Scientist: The target is the gliding motility-associated C-terminal domain-containing protein from Bacteroidota: MIQNETEETEIRQPTFSIPNIFTPNGDNINDFFVIEQIPDIESSHLYIYNLSGRVLYEKMNYKNDWNGNHLPDGVYLYIYKFIYKGNEFIRKGTLTIKRR

The starting antibody Fv, with its heavy chain (HC) and light chain (LC) each numbered sequentially, is: VH: QVQLTESGPGLVAPSQSLSITCTVSGFSLTSADVHWVRQPPGKGLEWLVVIEPDGSTAYNSALKSRLSISKDNSKSQVFLKMNSLQTDDTAMYYCARLFNRYYWGQGTTLTVSS VL: DIELTQSPATLSVTPGDSVSLSCRASQSIGAYLHWYQQKSHESPRLLIKYAKYLQSGIPSRFSGSGSGTDFTLSINSVETEDFGMYFCQQSRLNPWTFGGGTKLEIK

Co-folded model of the target and the binder:
């Protein structure tokens, strides 16, 4: 008798916050691009692009320590790839750097 | 039940072109990518190309000038074309889904010989 | 391209031995490393995805470890059904690449 295959429970994308703005002006308030840390992320890769698609920052296993460096105020794109419980997920969005 | 099945010509003369079809069942081509991978007799595996749900493609750079991939979502078919075949293109050709749950076809043998 | 170097090329063991197979990447691939078994005349069979996640239906004597550039597949107490070829594969960067393989054979 051939039994139906039983799949393991499907792993769904975890819920967590990635901001769309930070203010790296040195006042110790929102000076870094901070992605909410959650358990069970095995590996991550953060990319920051300008609007023309050029990679401006890339970091494997991002540590919430990027202050935008020399980049002008403006709108950028991010891609955040990560492995969670044996599956790869991708988050994409816009990111505004605003120092004032 | 997920299944991928390759269908190809078997024997082709040098300088000719290859066309191989992968027919999938048990999932939609709009929800998962499909890869082509080859294995020469007695040797290792070589990744060739992927087509993604949205139709985007990426190619092995060493073979890009000779490869093309396309699909027909409604027929659940993925098509691989390779031009300018030489004897060292002789291999088992697999189509596979290589994301989250991994499925391989049985493979189809291509022999390039005059 | 990311080169994956597997060692040893051949590993001769007696059933019951415990073994480790190495895969080294030419640059960091994080956890984007997968292990396959391939027996003669068969399609590859996924054992472990993302360095350490054992696939359903694969015996628990198989395990994976590593991150970055150095990865290990371990088989605790090899059984006769485990003999065959083992490949690693990276999915970090295009083109995806496979290692040259390790042959596990009976001593």
């Amino acid at each position: 008798m051939i039994q139906n295959e039983t799949e393991e429970t499907e792993i769904r994308q975890p819920t967590f916050s990635i901001p769309n703005i930070f203010t790296p002006n040195g006042d110790n308030i929102n000076d870094f691009f901070v992605i909410e840390q959650i358990p069970d992320i095995e590996s991550s890769h953060l990319y920051i692009y300008n609007l023309s698609g050029r990679v401006l920052y890339e970091k494997m296993n991002y540590k919430n320590d990027w202050n935008g460096n020399h980049l002008p105020d403006g709108v950028y794109l991010y891609i955040y790839k990560f492995i969670y419980k044996g599956n790869e997920f991708i988050r994409k969005g816009t990111l505004t750097i605003k120092r004032r | 039940q997920v299944q991928l099945t390759e269908s190809g010509p078997g024997l082709v003369a040098p300088s000719q072109s290859l066309s191989i079809t992968c027919t999938v069942s048990g999932f939609s081509l709009t929800s998962a990518d499909v890869h082509w991978v080859r294995q020469p007799p007695g040797k290792g595996l070589e990744w060739l190309v992927v087509i993604e749900p949205d139709g985007s493609t990426a190619y092995n750079s060493a073979l890009k000038s000779r490869l093309s991939i396309s699909k027909d979502n409604s027929k659940s078919q993925v098509f691989l074309k390779m031009n300018s075949l030489q004897t060292d293109d002789t291999a088992m050709y697999y189509c596979a889904r290589l994301f989250n749950r991994y499925y391989w076809g049985q493979g189809t043998t291509l022999t390039v010989s005059s | 391209d990311i080169e994956l170097t597997q060692s040893p090329a051949t590993l001769s063991v007696t059933p019951g031995d415990s073994v480790s197979l190495s895969c080294r990447a030419s640059q960091s691939i994080g956890a984007y490393l997968h292990w396959y078994q391939q027996k003669s005349h068969e399609s590859p069979r996924l054992l472990i995805k993302y360095a350490k996640y054992l696939q359903s239906g694969i015996p628990s004597r198989f395990s994976g470890s590593g991150s970055g550039t150095d990865f290990t597949l371990s088989i605790n107490s090899v059984e006769t059904e485990d003999f065959g070829m083992y490949f690693c594969q990276q999915s970090r960067l295009n083109p995806w690449t496979f290692g040259g393989g390790t042959k596990l054979e009976i001593k």

Colleague: The structures and the effects of every sequence change are computed, not measured.

Scientist: The first variant takes LC tyrosine 50 to leucine, lysine 52 to histidine and tyrosine 53 to aspartate, all in CDR-L2. Tyr50 lies against target Ile83 and Gly86 through Glu88, Lys52 forms a salt bridge with target Glu42, and Tyr53 hydrogen-bonds to that glutamate. Compared with the start, does predicted binding improve?

Colleague: No, it declines sharply, and no reliable pose emerges. Losing aromatic surface and putting an acid near Glu42 could both hurt, but the replacements can't be judged separately. The starting design remains our template.

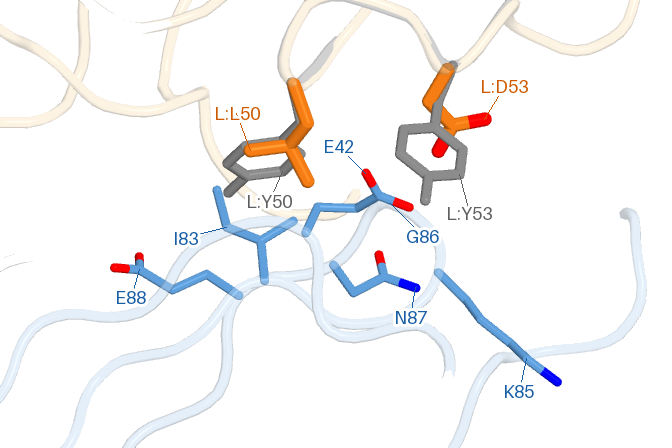
LC tyrosine 50 to leucine and tyrosine 53 to aspartate, overlaid on the earlier pose near target Glu42 and Ile83, with old side chains gray, new ones orange and target residues blue. Throughout, dashed lines are the polar contacts of just the one model drawn; some don't hold up in repeat predictions, and the text doesn't count them.

Scientist: HC Arg101, in CDR-H3, forms a salt bridge with target Glu7. With arginine 101 to tyrosine, would predicted binding suffer?

Colleague: No, it would improve, and this becomes the template. The pose shifts, and Tyr101 meets target Glu10 and hydrogen-bonds to Asn87 and the Ile11 backbone. Some LC contacts go, but the salt bridge appears dispensable.

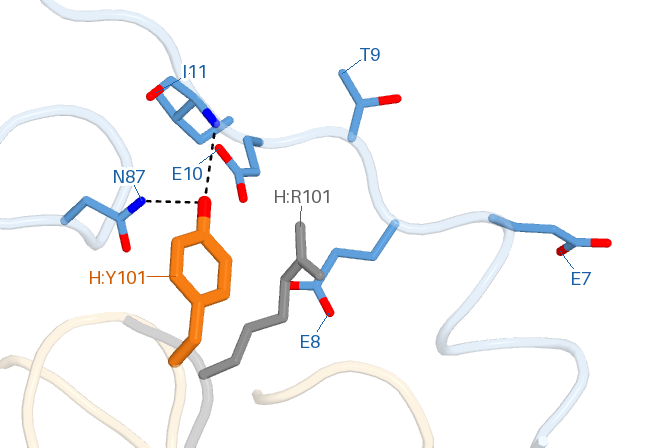
HC arginine 101 to tyrosine, with target Glu7 through Ile11 and Asn87.

Scientist: LC Lys49, a framework residue, touches target Gly86 and hydrogen-bonds to Asn87. What's lysine 49 to serine likely to do to binding?

Colleague: Likely diminish it greatly. The variant has no dependable placement on the target. Serine is probably too short to reach Asn87, so Lys49 stays.

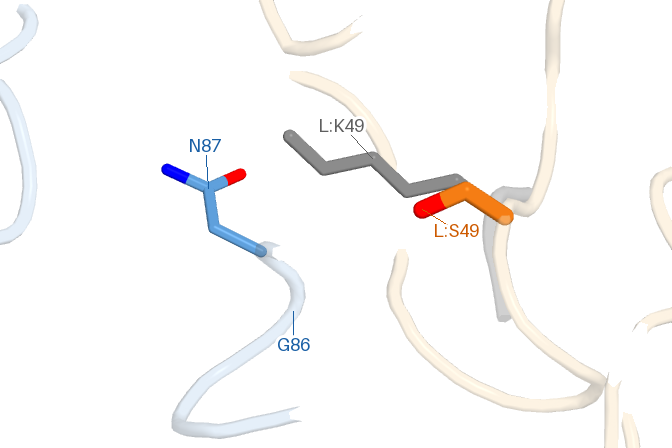
LC lysine 49 to serine, overlaid on the earlier pose beside target Gly86 and Asn87.

Scientist: Next come LC tyrosine 32 to phenylalanine, tyrosine 53 to histidine and leucine 93 to threonine. Tyr32, in CDR-L1, touches target Ile83 and Glu88, Tyr53 touches Lys85 and Gly86, and Leu93, in CDR-L3, has no stable contact. Is predicted binding increased, decreased or unchanged?

Colleague: Increased, and all three enter the template. In a shifted pose, Phe32 also reaches target Ser43, Met60 and Lys81, His53 hydrogen-bonds to Glu42, and Thr93 only grazes His45 and Glu58. The LC Ala31 backbone now bonds to target Ser43 and HC Phe99 meets target Ile90, though the LC Lys52 salt bridge goes. The fit seems closer, but this variant can't apportion the credit.

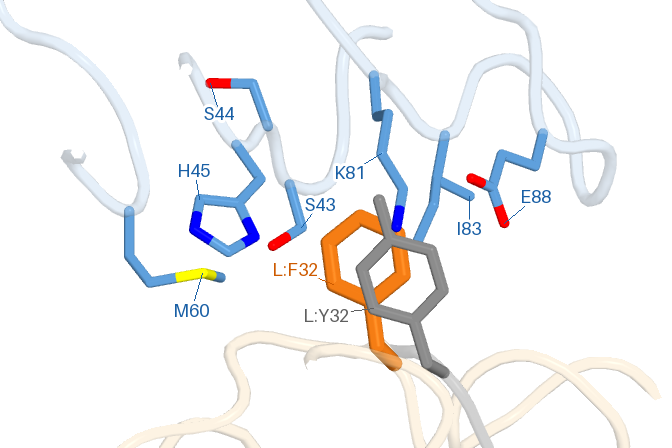
LC tyrosine 32 to phenylalanine, with target Ser43, Met60, Lys81, Ile83 and Glu88.

Scientist: HC Tyr101 now rests against target Glu8. Is predicted binding lost with tyrosine 101 to valine?

Colleague: No, it's preserved at about the same level. Valine merely brushes target Glu7, which suggests the ring isn't essential. The template keeps tyrosine.

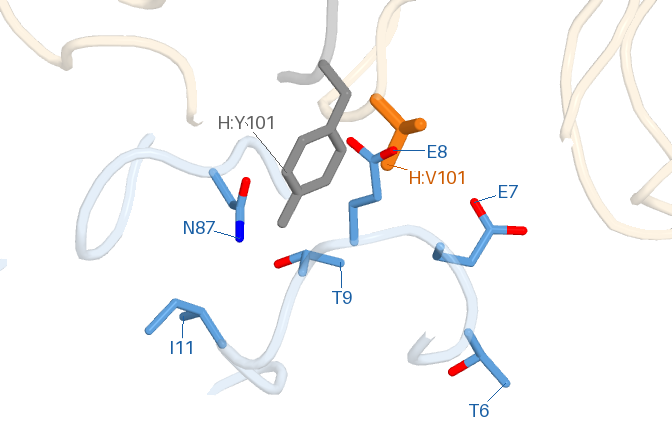
HC tyrosine 101 to valine, near target Glu7, Glu8 and Ile11.

Scientist: LC Gly30, in CDR-L1, lightly touches target Ser43 and Met60. Would glycine 30 to tyrosine hurt the binder's modelled grip?

Colleague: Yes, it would weaken it severely. The binder moves, Tyr30 only skims target Asn28, and the bond from LC Ala31 to target Ser43 disappears. There is probably no room for a ring in the original arrangement, so glycine stays.

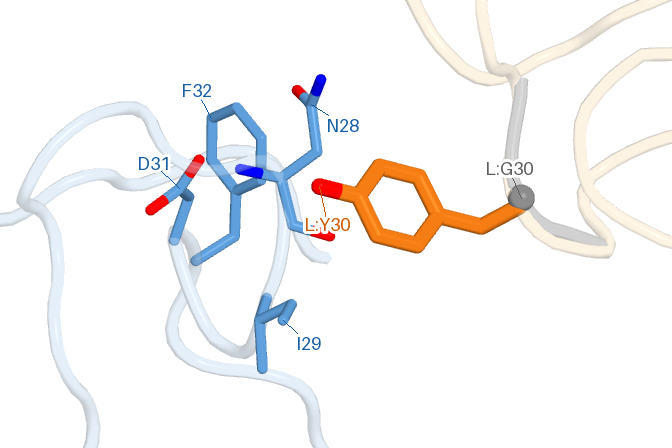
LC glycine 30 to tyrosine, with the old binder overlaid on the new pose near target Asn28, Ile29, Asp31 and Phe32.

Scientist: HC Asn100, in CDR-H3, contacts target Asn87 and Glu88 and hydrogen-bonds to the Glu88 backbone. Against the template, does asparagine 100 to aspartate improve predicted binding?

Colleague: No, it falls steeply, leaving no trustworthy pose. Aspartate has nearly the same shape, but it lacks the amide's hydrogen-bond donor and brings negative charge toward Glu88. Either could explain the loss, and we keep asparagine.

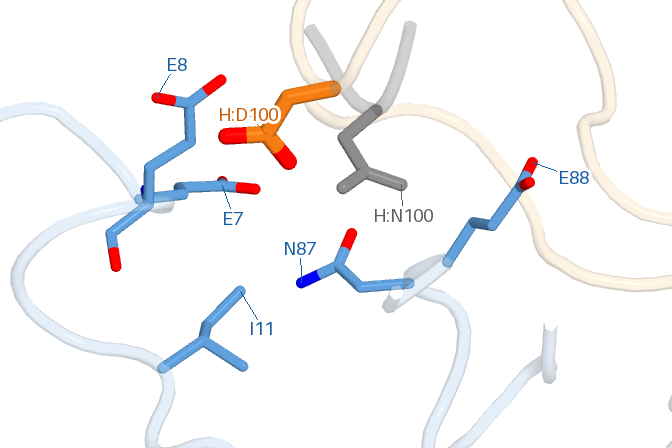
HC asparagine 100 to aspartate, overlaid on the earlier pose near target Asn87 and Glu88.

Scientist: LC Arg92, in CDR-L3, lies against target His45 and Met60, forms a salt bridge with Glu58, and bonds through its backbone to Tyr47. With arginine 92 to leucine, would predicted binding suffer?

Colleague: No, it would improve, giving a new template. Leucine keeps the His45 and Met60 contacts, and its backbone bonds to target Lys81 instead. A more compact, uncharged side chain seems to suit this spot, even without the salt bridge.

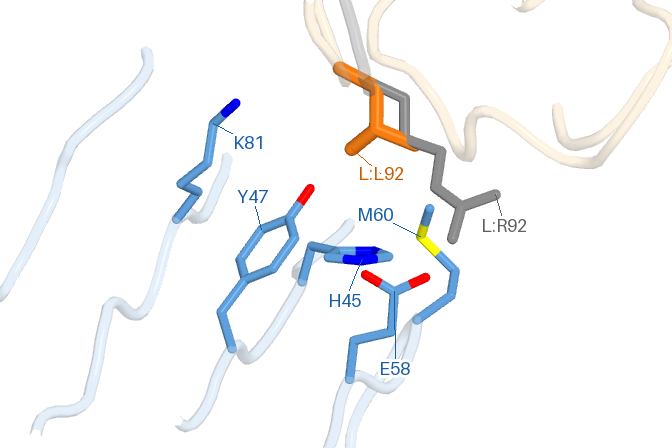
LC arginine 92 to leucine, with target His45, Tyr47, Glu58, Met60 and Lys81.

Scientist: LC Phe32 sits against target Ser43, Lys81, Ile83 and Glu88. What's phenylalanine 32 to tyrosine, the original residue, likely to do to binding?

Colleague: Likely diminish it substantially. Tyrosine retains only Ile83 and Glu88, and LC Ala31 loses its bond to target Ser43. The added hydroxyl probably keeps the ring from settling against the target's strands. This isolates Phe32 as valuable, and it stays.

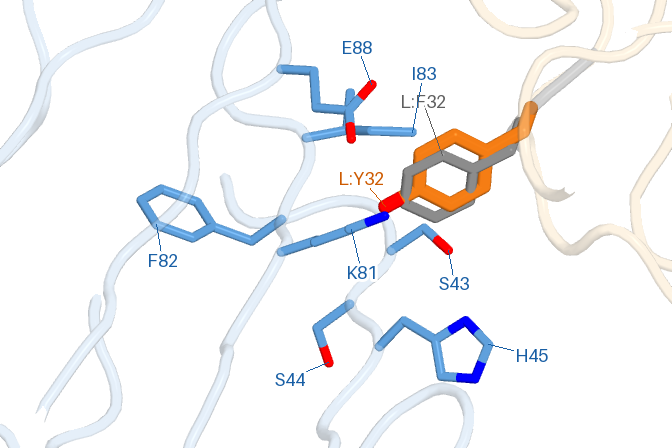
LC phenylalanine 32 to tyrosine, with target Ser43, Lys81, Ile83 and Glu88.

Scientist: HC Ser56, in CDR-H2, has no consistent contact with the target. How would you classify the predicted effect of serine 56 to aspartate?

Colleague: Essentially unchanged. Aspartate finds no partner either, although HC Asn100 regains contact with target Glu88. The position seems too remote to matter, and the template keeps serine.

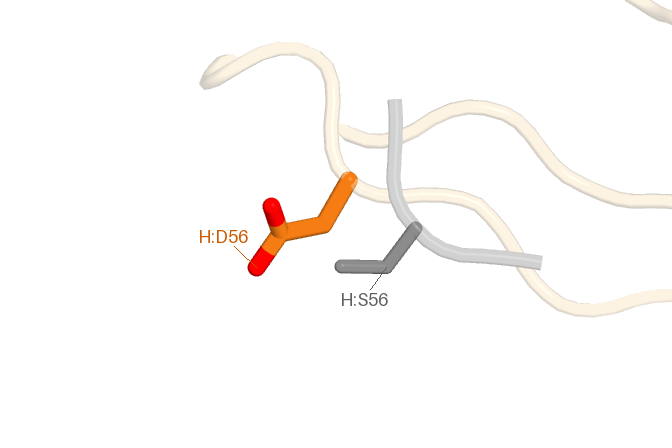
HC serine 56 to aspartate, with no target residue close enough to be drawn.

Scientist: LC Leu92 touches target His45 and Met60, with its backbone bonded to Lys81. Is predicted binding lost with leucine 92 to tryptophan?

Colleague: Yes, it declines markedly, so the template stands. Tryptophan still touches His45 and Met60, but the backbone bond goes. LC Phe32 also loses target Lys81, and LC Ala31 its bond to target Ser43. The bulky ring may push neighboring CDR-L1 out of place.

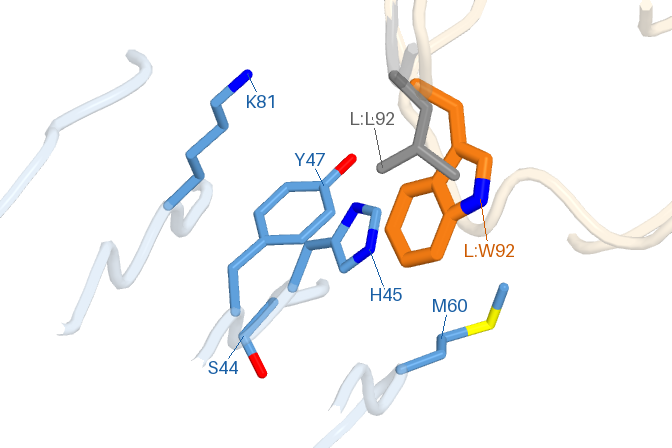
LC leucine 92 to tryptophan, with target His45, Tyr47, Met60 and Lys81.

Scientist: Back at HC Tyr101, which contacts target Glu8, would tyrosine 101 to histidine hurt the modelled grip?

Colleague: No, binding should hold steady. Histidine hydrogen-bonds to target Glu10 instead, apparently an even trade, and the template is unchanged.

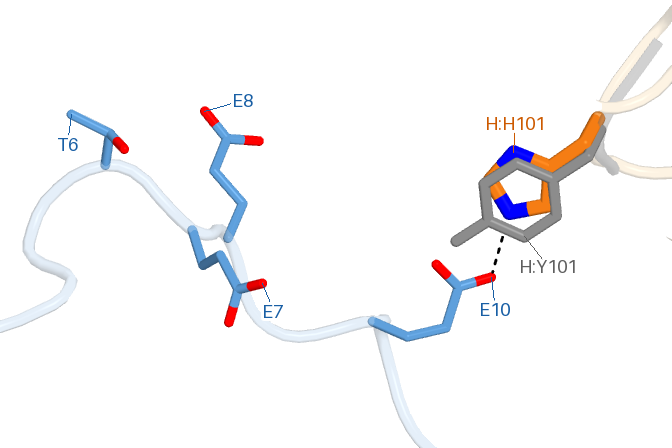
HC tyrosine 101 to histidine, near target Glu8 and Glu10.

Scientist: LC Ala31, in CDR-L1, makes that backbone hydrogen bond to target Ser43. Does alanine 31 to aspartate improve predicted binding over the template?

Colleague: No, it drops heavily. Aspartate touches Ser43 without the bond and sits close to target Glu42, where like charges probably repel. The disruption extends to CDR-H3, as HC Phe99 loses target Ile90 and HC Asn100 loses its hold on target Asn87 and the Glu88 backbone. Alanine stays.

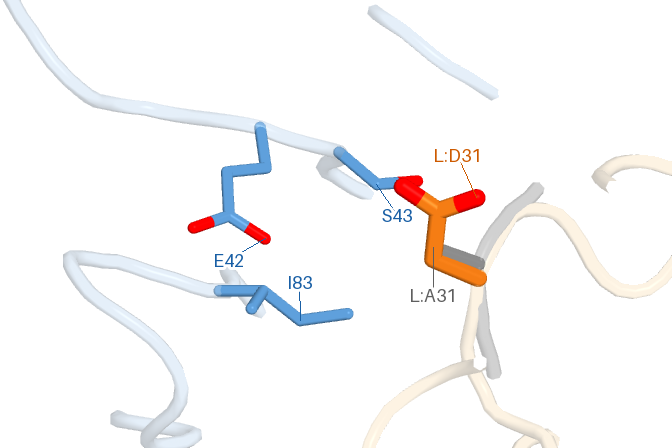
LC alanine 31 to aspartate, with target Glu42, Ser43 and Ile83.

Scientist: LC Leu92 still meets target His45, Met60 and, through its backbone, Lys81. With leucine 92 to threonine, would predicted binding suffer?

Colleague: No, it would improve, and threonine joins the template. It hydrogen-bonds to His45, its backbone bonds to target Tyr47, and LC Phe32 gains target His45 and Met60. Since threonine beats leucine, and leucine beats arginine and tryptophan, I infer that a small side chain here lets the surfaces fit together.

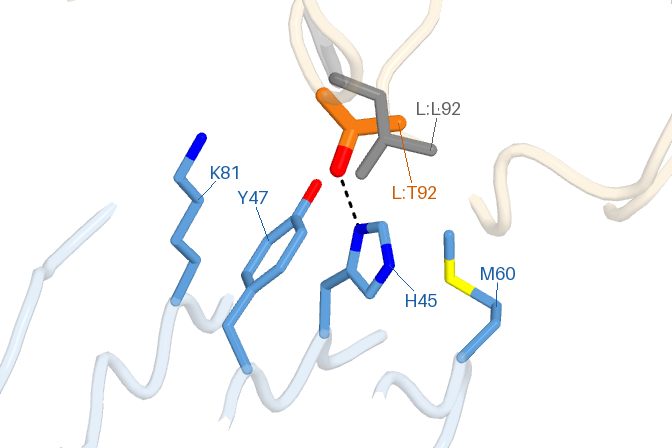
LC leucine 92 to threonine, with target His45, Tyr47, Met60 and Lys81.

Scientist: HC Phe99, in CDR-H3, rests on target Glu88 and Ile90. What's phenylalanine 99 to tyrosine likely to do to binding?

Colleague: Likely diminish it. Tyrosine gains a hydrogen bond to the Glu88 backbone but leaves Ile90. HC Asn100 also loses target Asn87, and LC Thr92 its bond to target His45. The nonpolar contact seems worth more than the new bond, so phenylalanine stays.

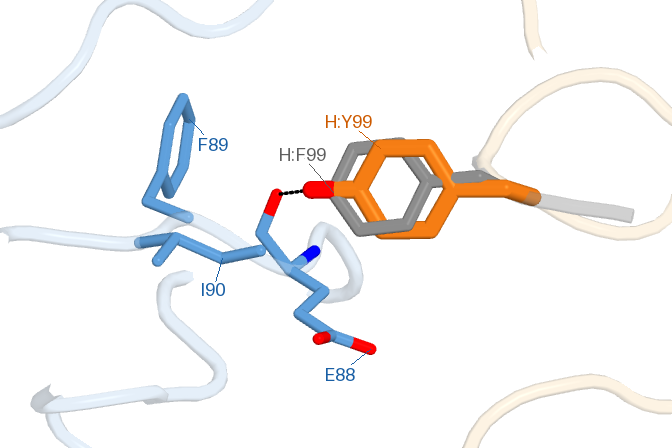
HC phenylalanine 99 to tyrosine, with target Glu88, Phe89 and Ile90.

Scientist: In this template HC Tyr101 touches target Ile11. With tyrosine 101 to leucine, is predicted binding increased, decreased or unchanged?

Colleague: About unchanged, so tyrosine remains. Leucine touches target Glu8, and LC Thr92 has less contact with target His45. Position 101 keeps switching partners near the target's N-terminus, which suggests a loose, tolerant contact. The contacts don't clearly explain why arginine fares worse.

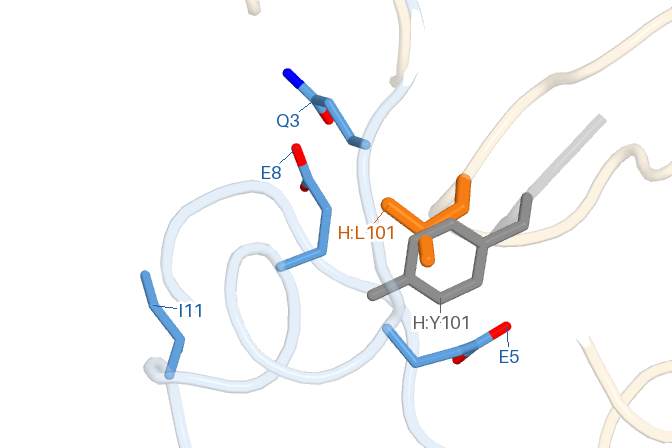
HC tyrosine 101 to leucine, near target Glu8 and Ile11.

Scientist: LC Ser28, in CDR-L1, just brushes target Met60. Is predicted binding lost with serine 28 to glutamate?

Colleague: No, it's roughly preserved, and we keep serine. Glutamate makes fuller contact with Met60, while LC Thr92 loses target His45, hydrogen bond included. These may cancel, or threonine's small size may matter more than that bond.

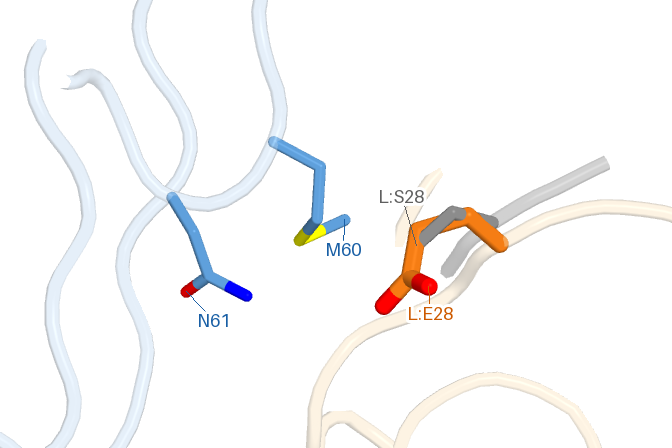
LC serine 28 to glutamate, with target Met60 and Asn61.

Scientist: Take LC isoleucine 29 to tyrosine, phenylalanine 32 to arginine and histidine 53 to leucine together. Ile29 grazes target Met60, Phe32 covers Ser43 through His45, Met60, Lys81, Ile83 and Glu88, and His53 touches Gly86 and hydrogen-bonds to Glu42. Would this variant hurt the modelled grip?

Colleague: Yes, it would weaken it drastically, and none of it is kept. The binder adopts a different pose, with none of the new residues in lasting contact. Losing the Phe32 ring is a plausible cause, but the other replacements may contribute.

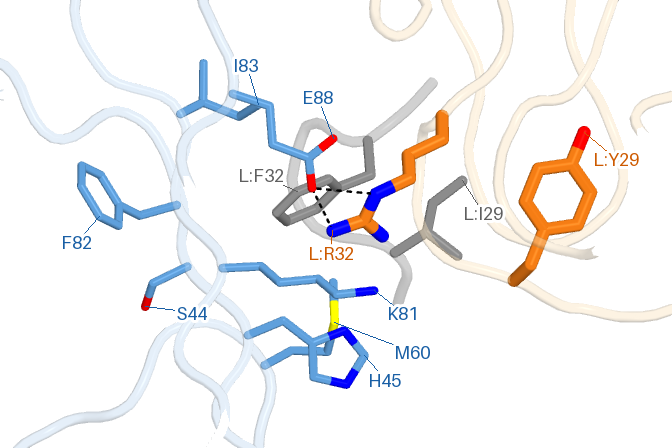
LC phenylalanine 32 to arginine and isoleucine 29 to tyrosine, with target His45, Met60, Lys81, Ile83 and Glu88.

Scientist: Which design comes out best overall?

Colleague: The template carrying HC Tyr101 and LC Phe32, His53, Thr92 and Thr93. It has a confidently modelled interface and is predicted to bind far better than the start: VH: QVQLTESGPGLVAPSQSLSITCTVSGFSLTSADVHWVRQPPGKGLEWLVVIEPDGSTAYNSALKSRLSISKDNSKSQVFLKMNSLQTDDTAMYYCARLFNYYYWGQGTTLTVSS VL: DIELTQSPATLSVTPGDSVSLSCRASQSIGAFLHWYQQKSHESPRLLIKYAKHLQSGIPSRFSGSGSGTDFTLSINSVETEDFGMYFCQQSTTNPWTFGGGTKLEIK

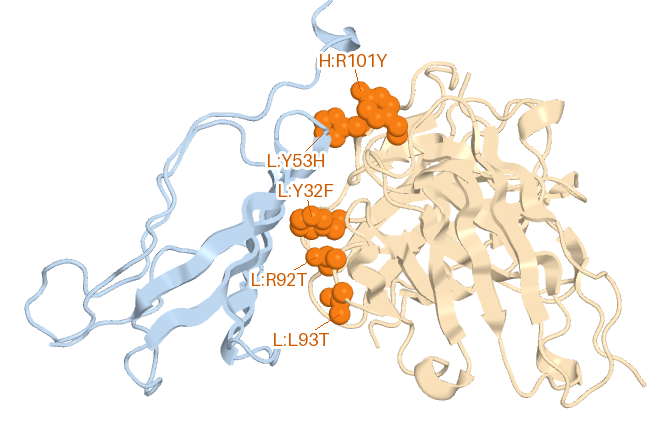
The whole final complex, with the target pale blue, the binder pale orange and side chains that differ from the start as orange spheres.

Scientist: So what does this target want from a binder?

Colleague: The predictions favor phenylalanine at LC 32, lying across the target strands that carry Ser43, His45, Lys81 and Ile83. Around it they favor small residues: glycine at LC 30, alanine at LC 31 and threonine at LC 92. Along target Gly86 to Ile90, they favor lysine at LC 49 and asparagine at HC 100 for hydrogen bonds, and phenylalanine at HC 99 for nonpolar contact. LC Tyr50 and His53 complete the interface, though neither is tested alone. HC 101 accepts several uncharged side chains.

They disfavor bulky rings at LC 30 and 92, an added hydroxyl at LC 32 or HC 99, a short side chain at LC 49, and acids near target Glu42 or Glu88. Close fit appears to count for more than the starting salt bridges, none of which survives in the best design.